# Substitutions in a nanobody against a Chryseobacterium DUF4279 protein

The target is a DUF4279 domain-containing protein from Chryseobacterium, and the sequence shown may be one domain of it.

Target sequence: MTEYILKIEASKQFFPQITSVLGIEPSKTDYAWELSIKENDEVFTKAIPYFISLIEHKRSELEKIGITGGSVSVWLYKVYIGQCNMEFSPAEMKLLSDHDITLCVSCWEDVKDDQVEKNR

Starting nanobody (VHH): QVQLVESGGGLVQAGGSLRLSCAASGFTFSRTGFHWYRQAPGKEREWVAAINSKGDYTHYADSVKGRFTISRDNAKNTVYLQMNSLKPEDTAVYYCNVVLTDSEGFAYLYWGQGTQVTVSS

Folding the sequences together gives this model.
Amino acid sequence: MTEYILKIEASKQFFPQITSVLGIEPSKTDYAWELSIKENDEVFTKAIPYFISLIEHKRSELEKIGITGGSVSVWLYKVYIGQCNMEFSPAEMKLLSDHDITLCVSCWEDVKDDQVEKNR
Amino acid sequence: QVQLVESGGGLVQAGGSLRLSCAASGFTFSRTGFHWYRQAPGKEREWVAAINSKGDYTHYADSVKGRFTISRDNAKNTVYLQMNSLKPEDTAVYYCNVVLTDSEGFAYLYWGQGTQVTVSS
């Protein structure tokens, strides 16, 4: 399972303004304003270019509510079995770099519960 | 079933005007913000304008500020893009876009089929 998250760190009081500026309801607001997208085979949209398209023209509006460069990041969460292969195209890397957005990767190997119990 | 249907494109001379419509169905229109994107031949799809769910917050790409106006009519479940002072560089297929979250909290992107705008010099 692969999940991409646009994460915006801000005080919770500003989350409604982020929603208004981006025109998108967040997926989660427990720790930050987060928009969570699963990639699927109906790949009409790649997450990184889409997240950048949401942010790049709204930087001035976000700055007015205290959201600056380090407050915006993209996370990749991947749960895998066996081998974990990832590819980031030069175009995606350029988009992240041009917009000063960090890509954070968190990978977790899935371990079956009955496998864990048997090995005890 | 989510549907977005764009209309109102056509051929227009430079300096002219067009009004695009995006008719939406299959989701709660009044709770959803909308985006317009465009894609010129041989170029990547680019963001044009956005409107929040209330309609009181709008944003535009620098290239269209002052010429384009996004609006919404919640009674008709329709979003509009009024395009004035059109230039040849505005020639593109225009797409309506929404992001909807499922019951498990994951967001999905939906796109219309697009409407062609051609601006002749």

The site on the target includes a helix and loop running from Ser20 to Ser27, a strand from Leu35 to Lys38, and a region from Thr45 to Glu61 that contains the helical Tyr50. Numbering is sequential along each chain and follows no antibody scheme.

Every structure and effect described here is computed, and none is confirmed by experiment. Each mutant is built on and compared with the template, the best design up to that point.

## E104A

Binder Glu104, in CDR3, only grazes target Lys38. In the E104A mutant, the predicted interaction with the target is preserved. Alanine makes no steady contact, which suggests that the acid contributes little despite the nearby positive charge. The template is unchanged.

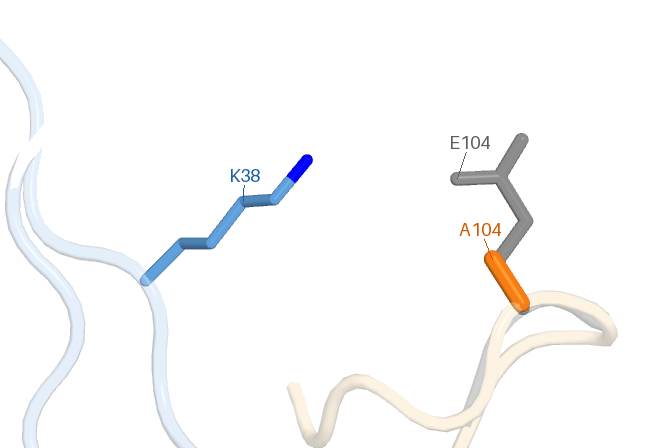
E104A near target Lys38, with the old side chain gray, the new one orange and target residues blue. These views use one predicted model apiece and draw its polar contacts as dashes; the description keeps to bonds found in a majority of the models.

## L109D

CDR3 Leu109 packs against target Ile37, Thr45 and Tyr50. Binding-wise, the L109D mutant is predicted to be severely impaired. It finds no reliable pose, probably because burying a carboxylate in this largely nonpolar patch means shedding water with little compensation. Leucine stays.

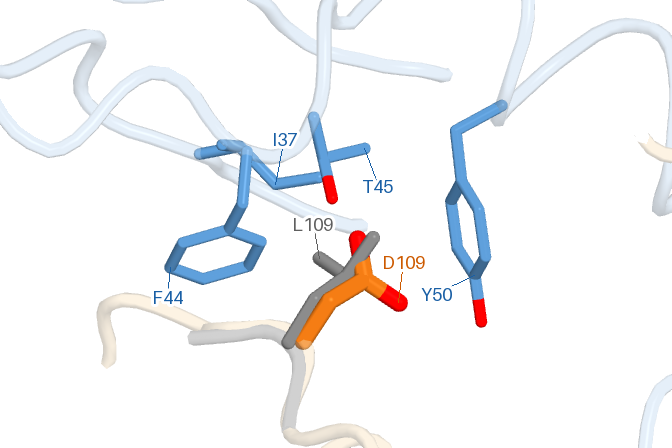
L109D laid onto the template's pose, with target Ile37, Phe44, Thr45 and Tyr50.

## F106R

CDR3 Phe106 lies against target Glu3 and Lys38. The call on F106R for predicted binding is unfavorable. Arginine keeps the Lys38 contact but loses Glu3, while binder His59 and Ala107 stop packing on target Glu61 and Leu35, respectively. A ring may suit the lysine's hydrocarbon stem better than another positive side chain does, and phenylalanine is retained.

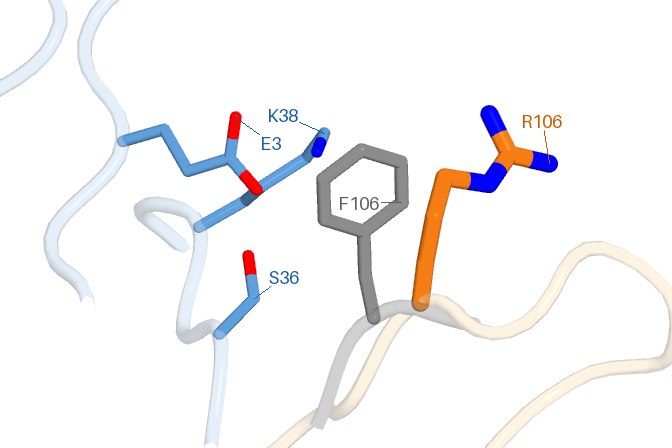
F106R with target Glu3, Ser36 and Lys38.

## R31H and Y57K

CDR1 Arg31 brushes target Glu25, while CDR2 Tyr57 packs on target Ser20 and Val21 and hydrogen-bonds to Glu61. The way I read the prediction, this pair is a loss for binding and is dropped.

His31 remains peripheral. Lys57 keeps Ser20 and forms a salt bridge with Glu61, but loses Val21, and binder His59 no longer packs on Glu61. The salt bridge may not repay the lost aromatic packing, although neither substitution is tested alone.

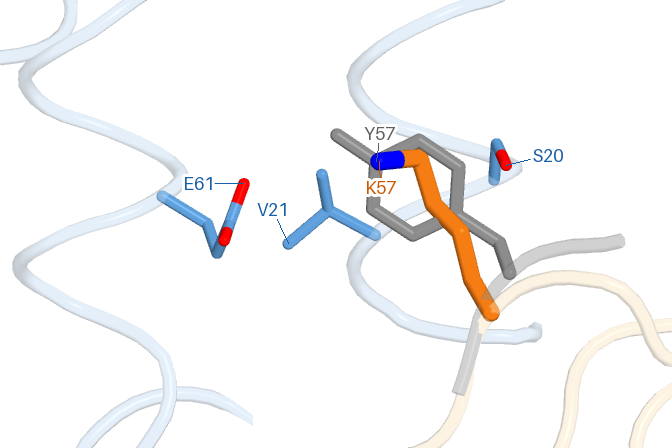
Y57K with target Ser20, Val21 and Glu61.

## F106L and A107E

In CDR3, Phe106 contacts target Glu3 and Lys38, and Ala107 packs on target Leu35 while pairing backbone to backbone with Ser36. The binder with F106L and A107E is expected to bind far less avidly than the template. No dependable pose emerges. Glutamate could crowd the backbone pairing, but removing the ring may also matter. Neither is kept.

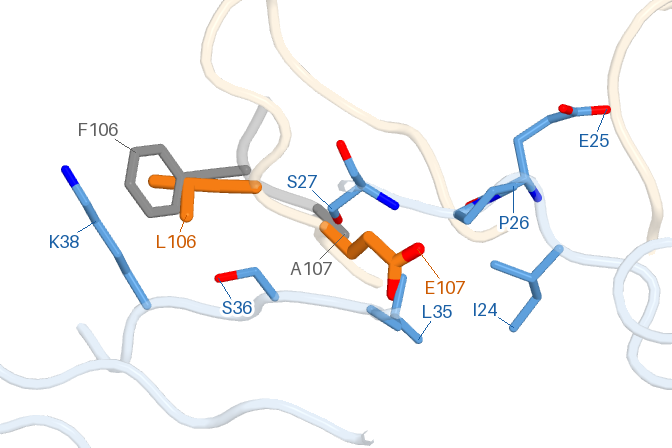
F106L and A107E laid onto the template's pose, with target residues including Ser27, Leu35, Ser36 and Lys38.

## A107L

Here Ala107, with its contacts to target Leu35 and Ser36, is replaced alone. Predicted binding after A107L deteriorates sharply, and the mutant cannot be placed with confidence. Leucine looks like a chemical match for Leu35, but backbone pairing needs a close approach that its bulk probably prevents. The template keeps alanine.

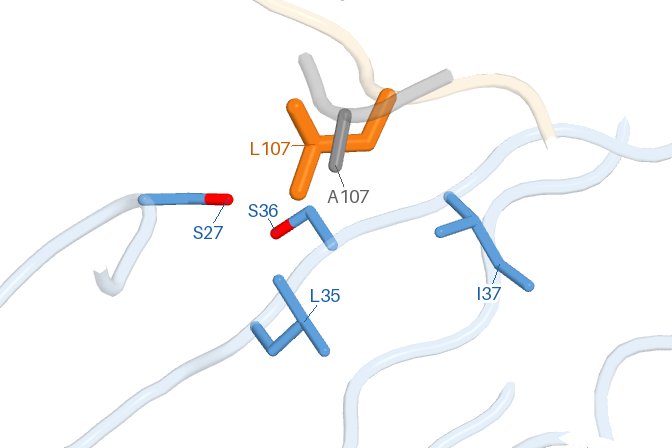
A107L with target Ser27, Leu35, Ser36 and Ile37.

## G33D

CDR1 Gly33 makes only glancing contact with target Gly23. In the G33D mutant, the modelled interaction is greatly weakened, with no convincing pose. A light contact need not mean free space: where glycine faces glycine, there may be little room for a side chain. Gly33 stays.

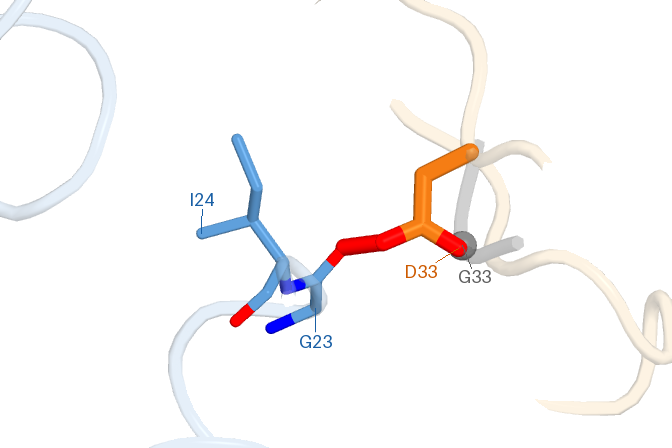
G33D with target Gly23 and Ile24.

## F34L and T101I

CDR1 Phe34 skims target Gly23, and CDR3 Thr101 lightly touches target Glu25 and Ser27. Binding-wise, the double mutant is predicted to be improved, and it becomes the template.

Leu34 stays marginal, whereas Ile101 packs on Pro26 and Ser27. Elsewhere, binder Tyr37 stops packing on target Tyr50 and Ser53, and binder Asn97 loses its hydrogen bond to Tyr50. Isoleucine's nonpolar surface plausibly suits the proline ring, but the gain belongs to the pair, since Leu34 could act indirectly.

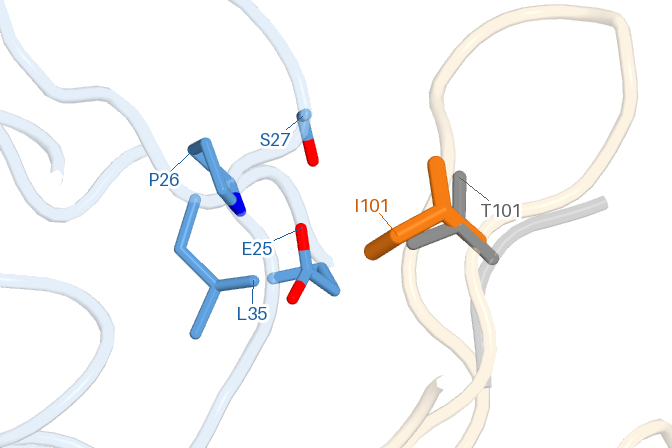
T101I with target Glu25, Pro26, Ser27 and Leu35.

## V99M and Y108R

In CDR3, Val99 packs on target Ile24, and Tyr108 just reaches target Lys38. The call on V99M with Y108R is strongly unfavorable for predicted binding. The mutant has no trustworthy pose. Methionine might crowd the interface, or arginine might repel Lys38, and this mutant cannot separate the two. Both are discarded.

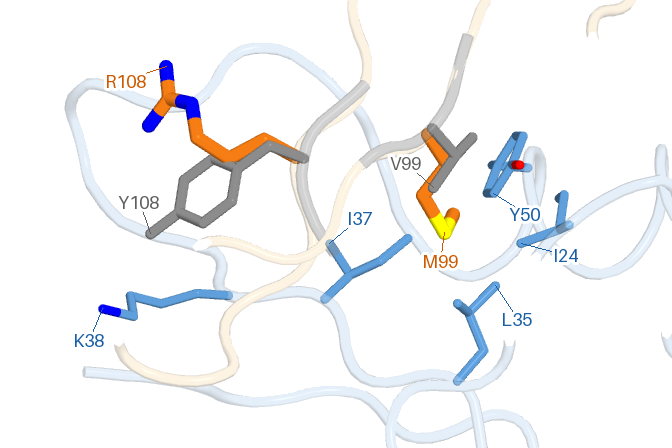
V99M and Y108R laid onto the template's pose, with target Ile24, Leu35, Ile37, Lys38 and Tyr50.

## H35Y

CDR1 His35 hydrogen-bonds to the target backbone at Leu22 and Gly23. As I see it, H35Y is a major loss for predicted binding, leaving no well-defined pose. Tyrosine can also form hydrogen bonds, but its hydroxyl sits farther out than histidine's ring nitrogens and likely overshoots these partners. Histidine is retained.

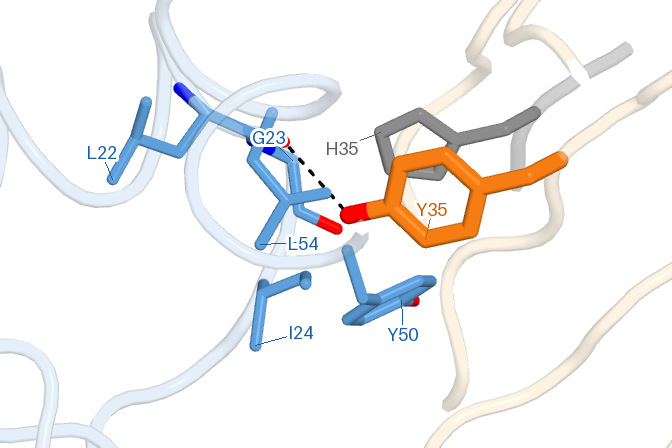
H35Y with target Leu22, Gly23, Ile24, Tyr50 and Leu54.

## G33M

Gly33, at the edge of contact with target Gly23, now receives an uncharged, flexible side chain. The G33M binder is expected to bind much less avidly than the template and is set aside.

Methionine packs on Gly23, but binder His35 and Asn52 lose their hydrogen bonds to target Leu22 and Ser20, respectively, and binder Tyr57 leaves target Val21. Together with G33D, this points to a lack of space regardless of charge.

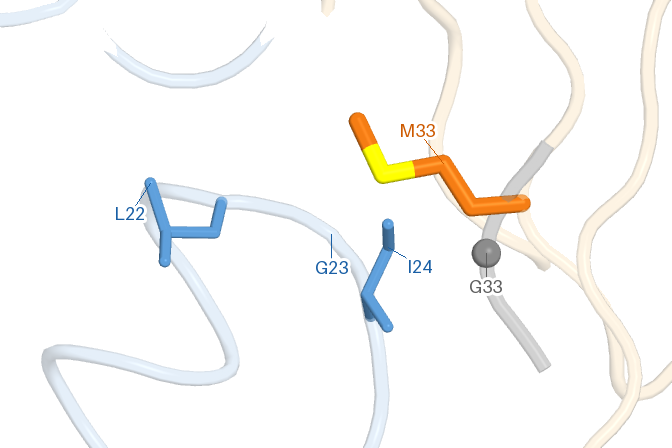
G33M with target Leu22, Gly23 and Ile24.

## G105Y

CDR3 Gly105 hydrogen-bonds through its backbone to target Ser27. Computed binding after G105Y deteriorates markedly, so glycine stays.

Tyrosine keeps that bond and packs on Ser27 and Lys28. Binder Tyr37 also regains its packing on target Tyr50 and Ser53, and binder Ala61 meets target His57. These contacts do not explain the loss. Perhaps the loop needs a backbone shape that glycine adopts most easily.

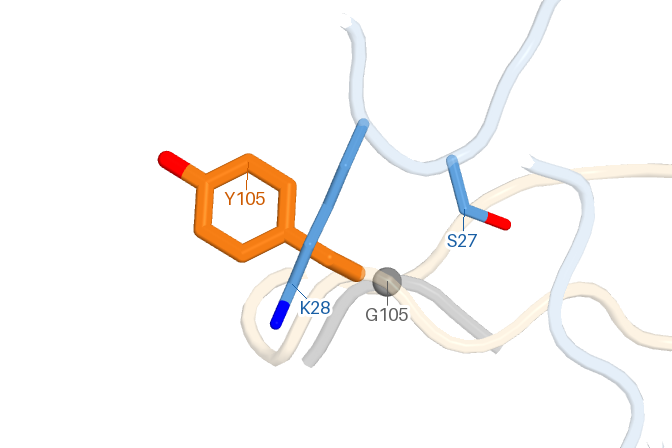
G105Y with target Ser27 and Lys28.

## H59F and G105K

CDR2 His59 packs on target Val21 and Glu61, and Gly105 supplies the backbone bond to target Ser27. In the mutant with H59F and G105K, the predicted interaction is weakened, and the template stands.

Phe59 adds target Lys58 to its contacts, and Lys105 packs on Ser27 while keeping the bond. Binder Gly33 gains a backbone bond to target Gly23 and Val99 reaches target Tyr50, but His35 loses its bonds to target Leu22 and Gly23. That loss may matter, though neither substitution can be singled out.

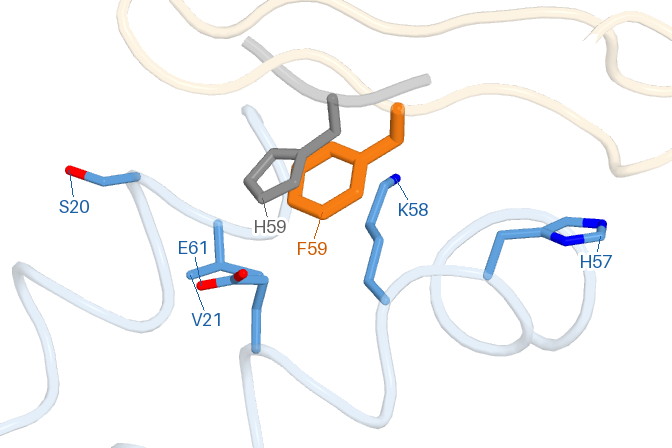
H59F with target Ser20, Val21, His57, Lys58 and Glu61.

## G105D

Gly105, still bonded to target Ser27, is next replaced with an acid. Binding-wise, the G105D mutant is predicted to be heavily impaired and is not kept.

Aspartate preserves the bond and packs on Ser27 and Lys28, while binder Tyr37, Asn97 and Val99 gain contacts with target Tyr50. Again the contacts give no explanation. Aromatic, basic and acidic replacements all appear in poorer mutants, consistent with a need for glycine's backbone freedom.

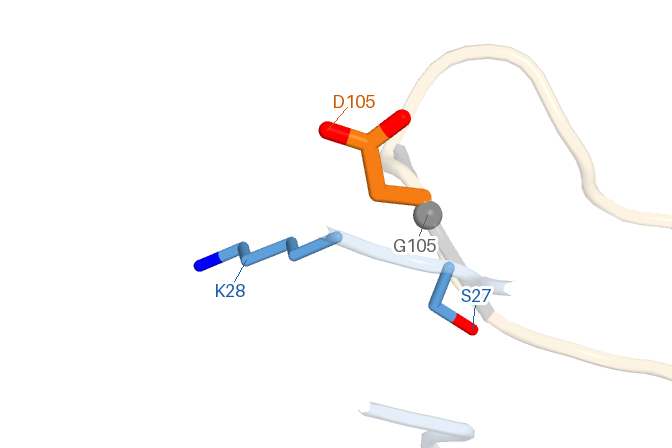
G105D with target Ser27 and Lys28.

## A107G

Ala107 rests its methyl group on target Leu35 and pairs with the Ser36 backbone. The call on A107G for predicted binding is favorable, making this mutant the template.

Glycine gives up Leu35 but hydrogen-bonds to the backbones of both Ser36 and Lys38. Binder Tyr37 recovers its packing on target Tyr50 and Ser53, and Asn97 its bond to Tyr50, although Ile101 leaves target Pro26. Removing the methyl probably lets CDR3 lie closer along the target strand, which also fits the poor results with larger residues here.

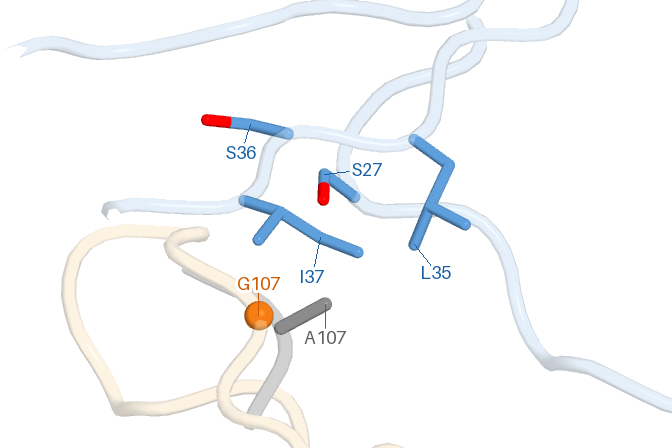
A107G with target Ser27, Leu35, Ser36 and Ile37.

## L109I

Leu109, packed on target Ile37, Thr45 and Tyr50, is exchanged for its isomer. On my reading, L109I is a gain for predicted binding, and it is carried forward. Isoleucine touches the same residues, so the contacts alone do not account for the gain. It remains nonpolar, unlike aspartate, and its branch nearer the backbone may fit better or favor an extended chain.

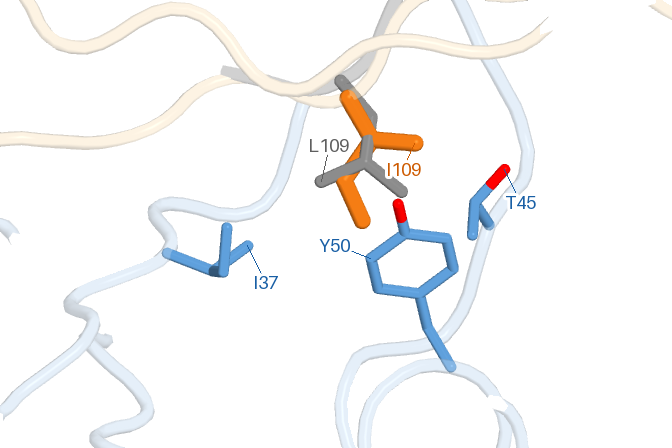
L109I with target Ile37, Thr45 and Tyr50.

## V99M

Val99, now packing on target Ile24 and Tyr50, is changed on its own. The V99M binder should, by prediction, bind far less avidly than the template, so valine stays. Methionine keeps both partners and also reaches target Leu35 and Ile37. The extra contacts may reflect crowding in a space that compact valine already fills, which would also fit the earlier mutant containing V99M.

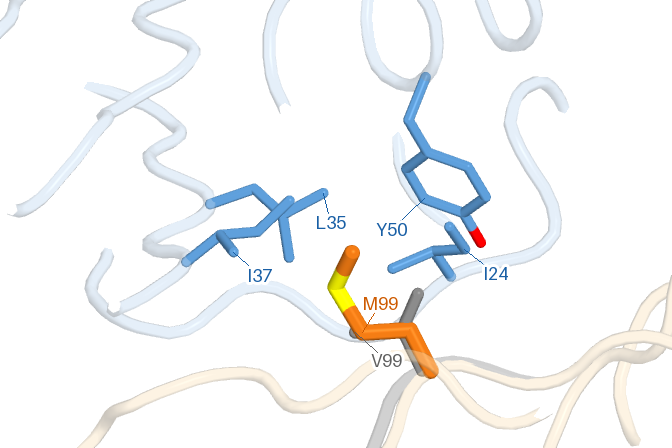
V99M with target Ile24, Leu35, Ile37 and Tyr50.

## G107F

Gly107 pairs with the target backbone at Ser36 and Lys38. Modelled binding after G107F deteriorates steeply, and no credible pose is found. As with leucine, the bulky side chain probably holds the two backbones apart. Glycine is retained.

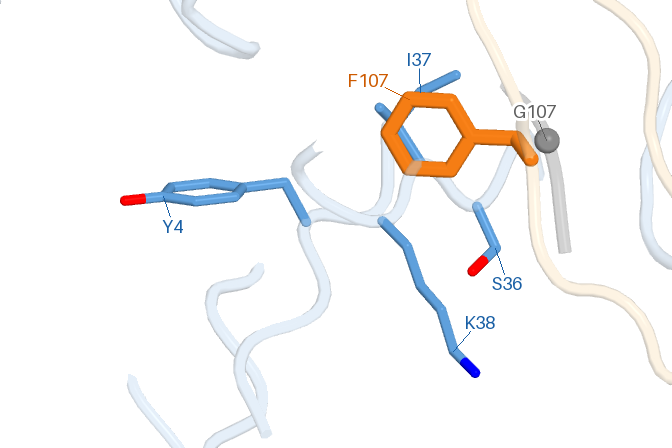
G107F laid onto the template's pose, with target Tyr4, Ser36, Ile37 and Lys38.

## The resulting design

The best design carries F34L, T101I, A107G and L109I. It is predicted to bind far better than the starting nanobody, with a confidently modelled interface.

Final sequence: QVQLVESGGGLVQAGGSLRLSCAASGFTFSRTGLHWYRQAPGKEREWVAAINSKGDYTHYADSVKGRFTISRDNAKNTVYLQMNSLKPEDTAVYYCNVVLIDSEGFGYIYWGQGTQVTVSS

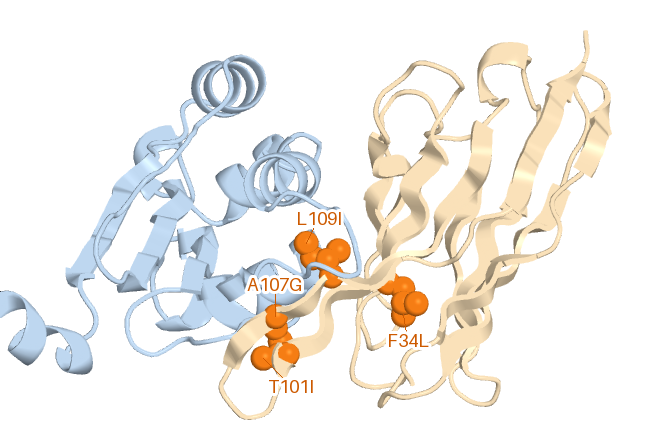
The final complex, with the target pale blue, the binder pale orange and side chains that differ from the start as orange spheres.

## What this target wants

The predictions favor a CDR3 that lies close along the target strand. Binder position 107 does best as glycine, pairing with target Ser36 and Lys38. Beside it, they favor Phe106 against target Glu3 and Lys38, and Gly105 at target Ser27. Around target Tyr50 they favor branched nonpolar side chains, valine at binder position 99 and isoleucine at 109. Leu34 and Ile101 are supported only as a pair.

Near target Ser20 to Gly23, the preferred binder residues are Gly33, which leaves room, and His35, which bonds to the backbone. Tyr57 is also worth keeping, on less direct evidence. Binder Tyr37, Trp47, Asn52, His59, Ala61, Asn97 and Trp111 complete the modelled interface, but none is varied alone.

The predictions argue against side chains at binder positions 33, 105 and 107, larger residues at 35 and 99, arginine at 106 and an acid at 109. Added contacts are a poor guide here, as several mutants gain them while losing predicted affinity.